# Tuning a nanobody against nitrogen regulatory protein P-II

P-II is a bacterial signalling protein that helps regulate nitrogen metabolism. The site considered here was a mostly helical surface with an adjoining loop.

Target sequence: MIKIEAIVRTSRFEAVKDALTQIGIQGITVSEVKGCGKQKGAVEHYRGSEYEIILHPKVKIEIVTVKDNMDKIIAAIEYGARTGEIGDGKIFVSEIIEAVQVRTGQRGVGVL

Starting nanobody: QVQLVESGGGSVQAGGSLRLSCAASGSVRRFTLMGWFRQAPGKEREGVAALFVEDGITYYADSVKGRFTVSLDNAKNTVYLQMNSLKPEDTALYYCAALRVYYDSSGRLQSYWYWGQGTQVTVSA

Computed backbone of the complex, before any changes:
Amino acid sequence: MIKIEAIVRTSRFEAVKDALTQIGIQGITVSEVKGCGKQKGAVEHYRGSEYEIILHPKVKIEIVTVKDNMDKIIAAIEYGARTGEIGDGKIFVSEIIEAVQVRTGQRGVGVL
Amino acid sequence: QVQLVESGGGSVQAGGSLRLSCAASGSVRRFTLMGWFRQAPGKEREGVAALFVEDGITYYADSVKGRFTVSLDNAKNTVYLQMNSLKPEDTALYYCAALRVYYDSSGRLQSYWYWGQGTQVTVSA
């Protein structure tokens, strides 16, 4: 089991959602977040210099799924989110050791 | 190194058709996804149509569904975009793109985008 977390431009969210839907992925969790990239948002405070952190609105998409879906889901997210400019976002993949359905107490990939 | 070469762009009256081609310099079976992006002046580049090479599942932007068809000829290592019922808003520079997703020798997942140079499509009212 894996979790795929994508942080993408707010303007690209609908394209990513549409791409995921067309490949049959519908169980997604979406949150509005703010973040900054490596080249923006942070200005170091140092002796008389102004300090400023600028956060930009982004959308976080979370999908918990079987490993066999990973390549297709990553491809769909990249296709929907890519503009070619700095700030397109990132995709993180992590291993999920267990899923539990709260209603039933059932465990494993069957509860997805 | 992989090269993608587009052809088939041009000018057409609204309601007309064009077929874009994108020839790859090697086997297309190494790609996870192949397809088309477009960029109109002052707009962000956007996905138009794509297909997953392994299983042939296709994706279309809502604005082109029912009018455009993406297809792949494995023997010619060429992806096509058939564009029917063209509208002035389809005017853009069209790019062929291919995504390779693979595990490197350390077992980490990698992805890489290959891009063509673009072909201009102009649709007059």

All structures and outcomes below were computed rather than measured. Residues are numbered sequentially along each chain, without an antibody numbering scheme.

Each variant was made from the reference, meaning the best design so far, and compared with it. All mutations were in the nanobody, whose binding loops are CDR1, CDR2 and CDR3. The first reference was the starting design, which could not be placed reliably on the target.

## 1. Y103R

Relative to the reference, Y103R was predicted to bind about the same. It exchanged an aromatic CDR3 side chain for a positively charged one, but neither version had a dependable pose from which to read contacts. The mutation was not kept.

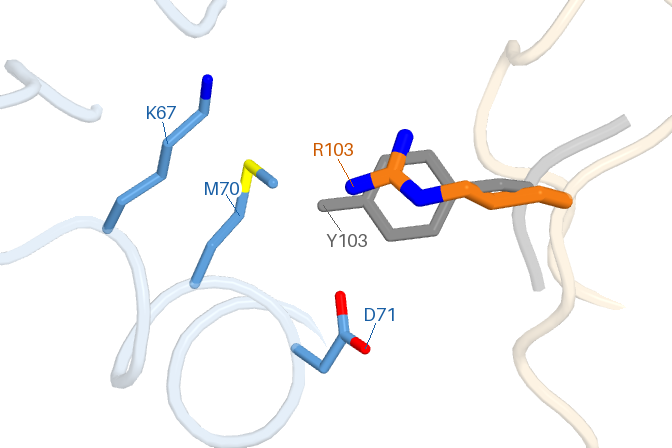
Y103R, with the old side chain in gray, the new one in orange and target residues K67, M70 and D71 in blue. Each close-up shows one of several predicted models, with close polar atoms joined by dashes; the description keeps to bonds found in a majority of the models.

## 2. Y59D

For Y59D, the computed call was worse binding. A large CDR2 ring became a short, negatively charged side chain. Aspartate is costly to bury, but with the placement still uncertain, that explanation was only a guess. The reference stood.

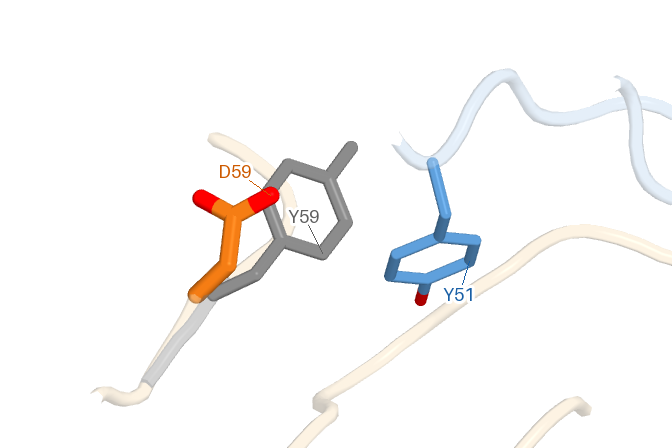
Y59D and target Y51, with the old binder laid onto the new pose.

## 3. I57E

The binder with I57E underperformed the reference in the prediction and was dropped. Glutamate put a charge at a hydrophobic CDR2 position. This may have removed useful nonpolar surface, though no trustworthy contacts were available to show it.

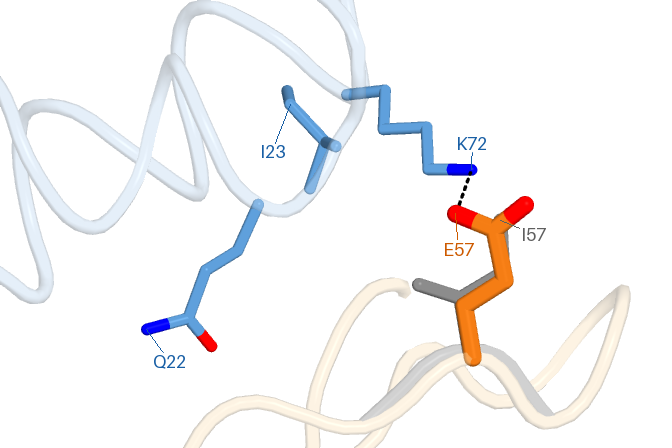
I57E with target residues Q22, I23 and K72.

## 4. S111N

Consider S111N, which hurt predicted binding. Asparagine kept this CDR3 position polar while replacing a small hydroxyl with a larger amide. Neither design settled convincingly on the target, so the cause was unclear, and serine stayed.

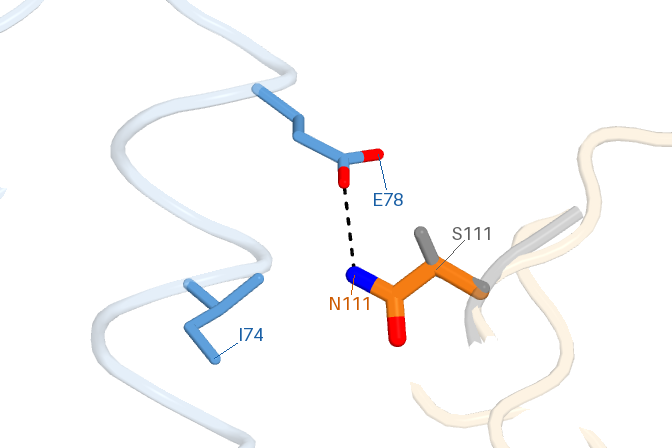
S111N with target residues I74 and E78.

## 5. L33P and A50N

The computed binding call for L33P with A50N was a loss. Proline restricts the backbone and removed a hydrogen bond donor from CDR1, while asparagine added size and polarity to CDR2. With simultaneous changes and an unresolved pose, neither could be singled out. Both were discarded.

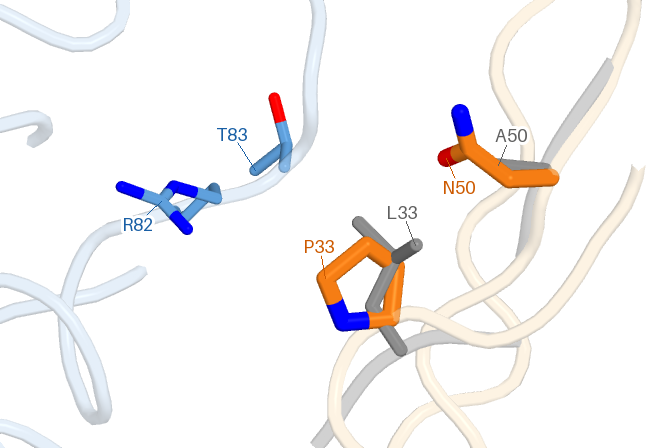
L33P and A50N with target R82 and T83, the old binder laid onto the new pose.

## 6. D55E

D55E appeared to leave predicted affinity lower. It preserved the negative charge in CDR2 and lengthened the side chain by one carbon. The modelled complex was too uncertain to explain why so modest a change mattered, and the reference was retained.

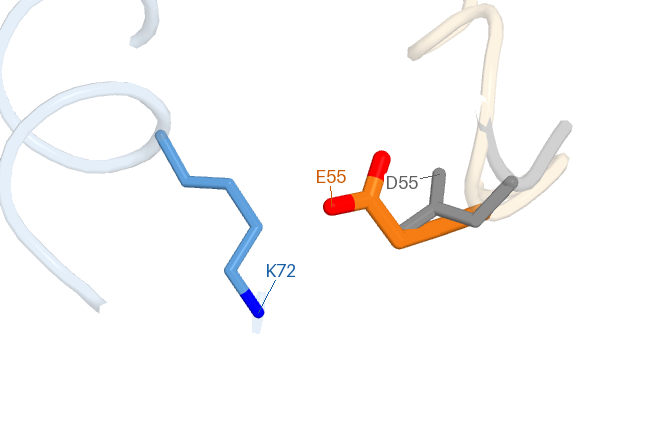
D55E with target residue K72.

## 7. D55T

Compared with the reference, D55T was expected to bind worse, so it was set aside. Threonine removed the charge and added a branch near the backbone. Together with D55E, this suggested that both the length and charge of aspartate mattered, although no reliable pose backed that up.

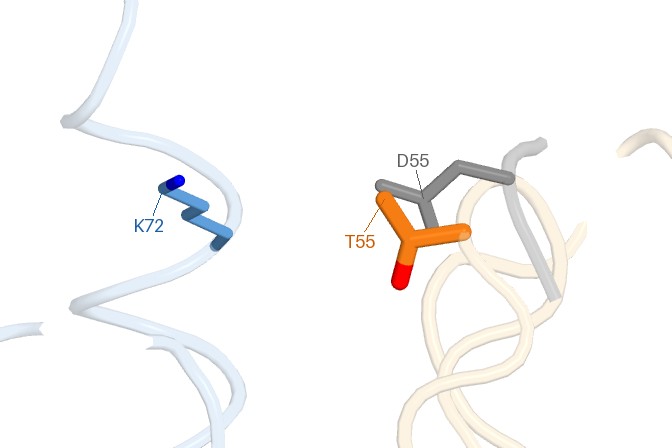
D55T with target residue K72.

## 8. F52S

F52S drew a prediction of weaker binding and was rejected. Serine replaced a broad hydrophobic ring in CDR2 with a small polar group. Lost packing was a plausible cause, but neither design had a well-defined interface.

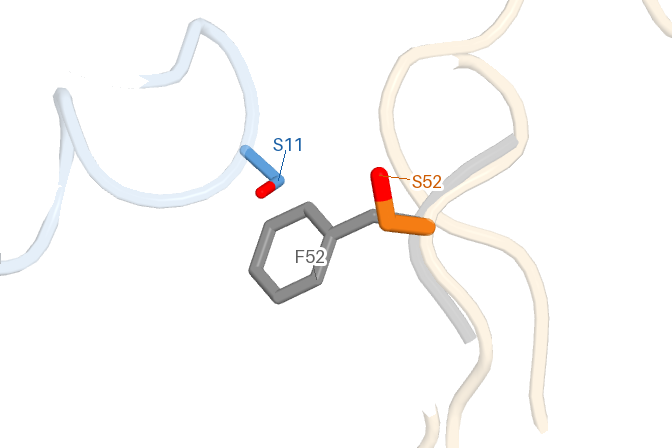
F52S and target S11, with the old binder laid onto the new pose.

## 9. F52M and S111I

The binder with F52M and S111I fell short of the reference in predicted binding. Methionine kept the CDR2 position hydrophobic but made it more flexible, and isoleucine removed the CDR3 hydroxyl. The pose remained doubtful, and either change could have been responsible. Neither was carried forward.

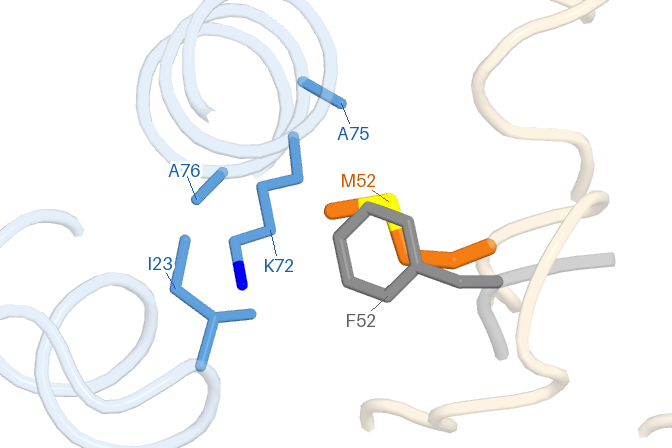
F52M with target residues I23, K72, A75 and A76.

## 10. L99G

Take L99G, which was predicted to hurt binding. Glycine removed a hydrophobic side chain and probably loosened CDR3. Without a credible placement, those effects could not be separated. Leucine stayed.

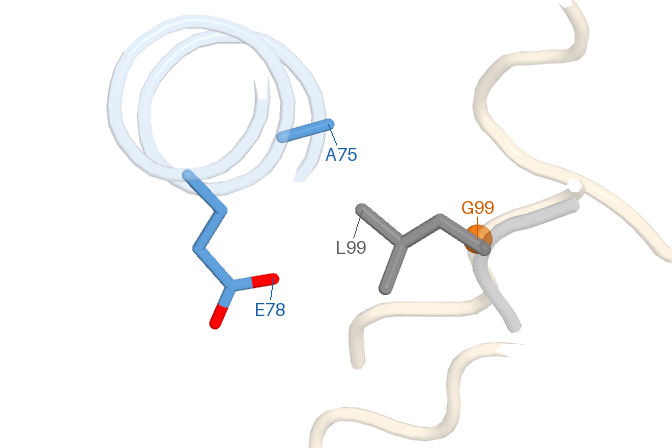
L99G with target residues A75 and E78.

## 11. Y59V

The predicted binding call for Y59V was a large gain. Where the tyrosine version had no clear placement, the variant adopted a defined one, with binder V59 resting against target Q22 and Y79.

A compact hydrophobic side chain may have fitted against these helical residues where tyrosine was too bulky. Shrinking alone was evidently insufficient, since aspartate had done worse here. Y59V became the reference.

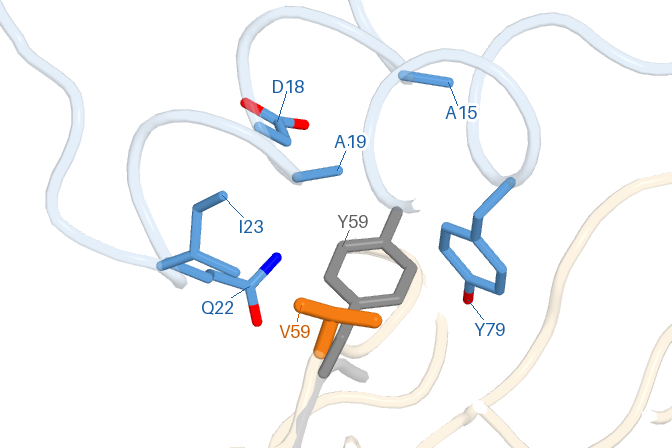
Y59V with target residues A15, D18, A19, Q22, I23 and Y79.

## 12. L33T

L33T seemed to lower affinity in the prediction. In CDR1, both leucine and threonine only grazed target A75, while binder L109 gained packing against target M70. These contacts did not explain the loss, though the shorter, more polar threonine may have filled the space less well. The Y59V design remained the reference.

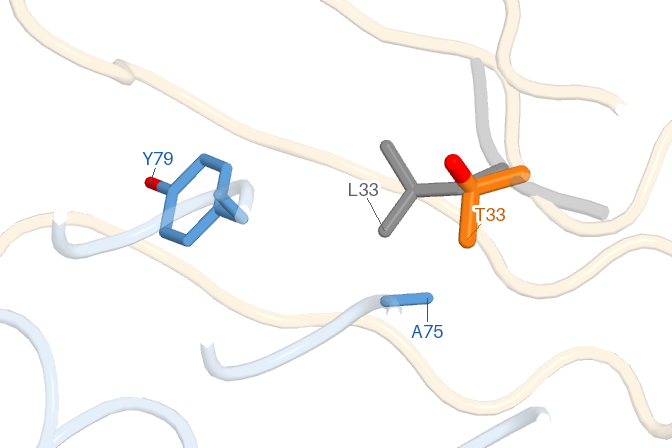
L33T with target residues A75 and Y79.

## 13. V101I and Y103R

Relative to the reference, V101I with Y103R was predicted to bind better. In CDR3, V101 had only brushed target D71, whereas I101 packed against D71, I74 and A75. Binder Y103 had made no consistent contact, and R103 just reached target M70.

Isoleucine's extra carbon offered a plausible explanation, especially as Y103R alone had been neutral. That test used a different background, however, so the gain belonged to the pair. Both joined Y59V in the reference.

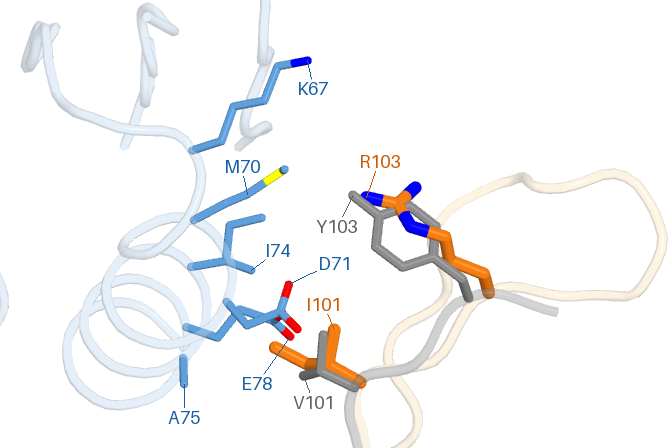
V101I and Y103R with target residues K67, M70, D71, I74, A75 and E78.

## 14. F52D

For F52D, the computed verdict was far worse binding. Binder F52 had lain against target I23, K72 and A75, and with aspartate the nanobody lost its defined pose.

A nearby lysine might seem to invite an acid, but much of its side chain is hydrocarbon. This patch probably favored nonpolar packing, consistent with the earlier F52S result. The mutation was rejected.

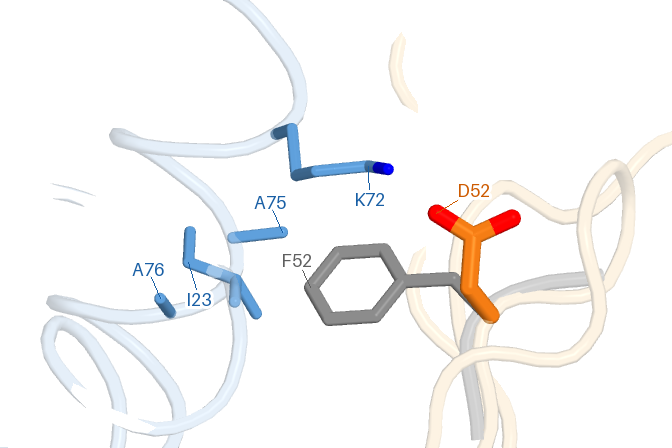
F52D with target I23, K72, A75 and A76, the variant laid onto the earlier design's pose.

## 15. L109Y

The binder with L109Y roughly matched the reference in predicted binding. In CDR3, leucine had skimmed target M70, D71 and I74. Tyrosine settled more firmly against M70, but binder I101 lost its packing with target I74 and A75. The gain and loss may have cancelled, and leucine was retained.

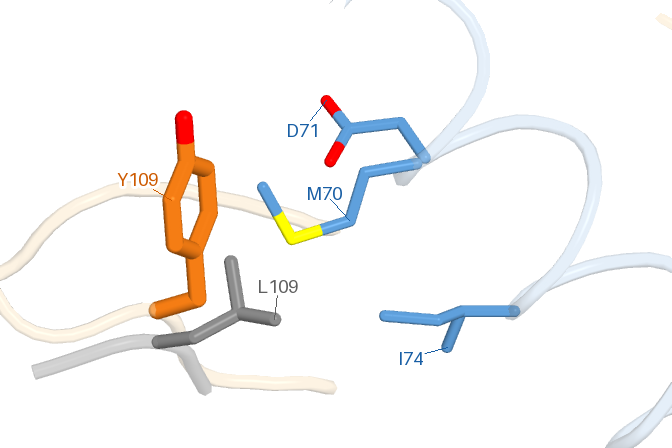
L109Y with target residues M70, D71 and I74.

## 16. F52I

Consider F52I, which helped predicted binding. Phenylalanine had contacted target I23, K72 and A75, while isoleucine packed only against K72. The gains appeared elsewhere: binder T32 met target D71, and in the nanobody framework, E44 formed a salt bridge and R45 a backbone hydrogen bond with target R12.

A smaller side chain that remained hydrophobic, unlike serine or aspartate, may have let the whole nanobody seat more favorably. F52I was added to the reference.

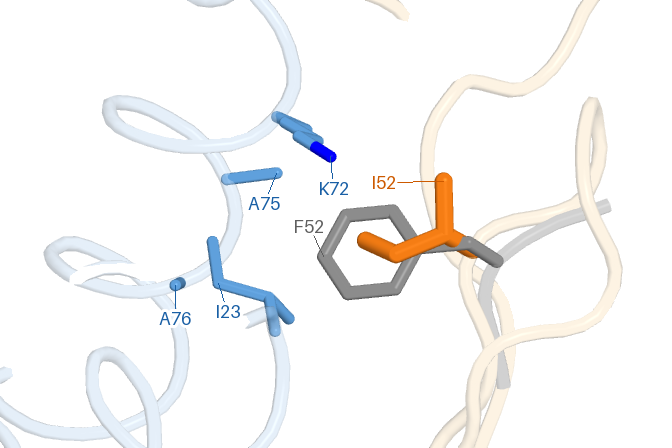
F52I with target residues I23, K72, A75 and A76.

## 17. S111Y

The modelled binding call for S111Y was a loss. Binder S111 had hydrogen-bonded to target E78, and tyrosine traded that bond for packing against I74. Binder L33 lost its packing and A49 its backbone hydrogen bond with target Y79.

A new backbone bond from binder A61 to target Y79 apparently did not compensate, nor did separating the like charges of binder D62 and target D18. Since asparagine had also done worse, serine's short hydroxyl may have been particularly well suited here. It stayed.

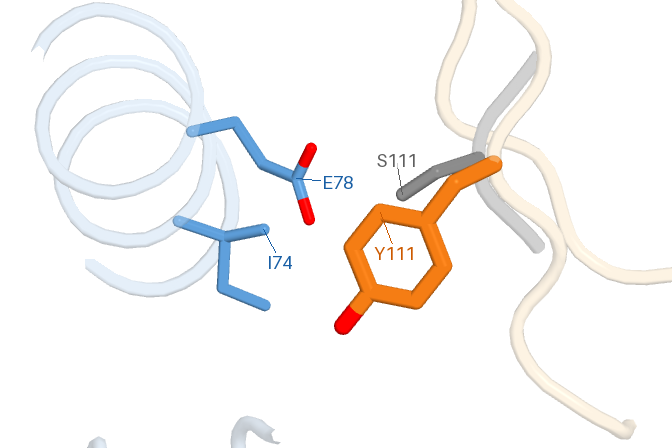
S111Y with target residues I74 and E78.

## The final design

The best design was variant 16, carrying F52I, Y59V, V101I and Y103R. It was predicted to bind far better than the start, with a confidently modelled interface.

Final sequence: QVQLVESGGGSVQAGGSLRLSCAASGSVRRFTLMGWFRQAPGKEREGVAALIVEDGITVYADSVKGRFTVSLDNAKNTVYLQMNSLKPEDTALYYCAALRIYRDSSGRLQSYWYWGQGTQVTVSA

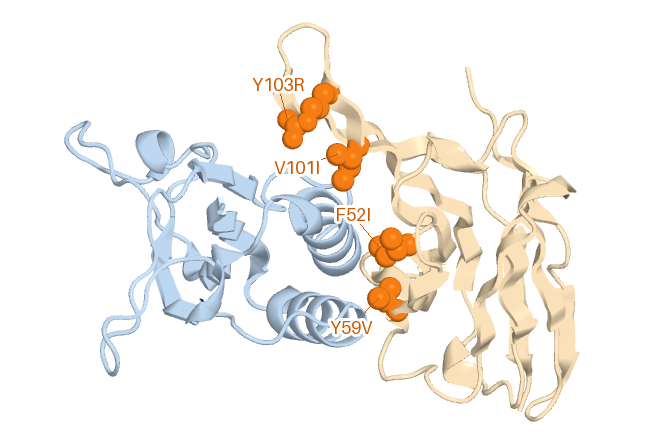
The final complex, with the target in pale blue, the binder in pale orange and side chains that differ from the start as orange spheres.

## What this target wants from a binder

The predictions favored compact, branched hydrophobic side chains against the target's helices. Binder V59 covered target A19, Q22 and Y79, binder I52 leaned on K72, and binder I101 spanned D71, I74 and A75. Alongside them, binder I57 met target I23, and binder L99 lay against A75 and E78.

Target Y79 was a hub, surrounded by binder L33, F37, A50, V59 and W113, with backbone hydrogen bonds involving binder V48 and A49. Polar partners mattered in the model too: binder S111 and W113 hydrogen-bonded to target E78. The framework extended the interface, with E44 and R45 engaging target R12 and W115 resting on target R82, although these positions were never mutated.

The predictions argued against acids at binder positions 52, 57 and 59, and preferred smaller aliphatic residues to the original rings at 52 and 59. They also disfavored serine at 52, trimming L33 or L99, and the replacements tried for D55 and S111. Extra bulk at 109 or 111 brought local packing at the expense of other contacts, with no predicted gain in binding.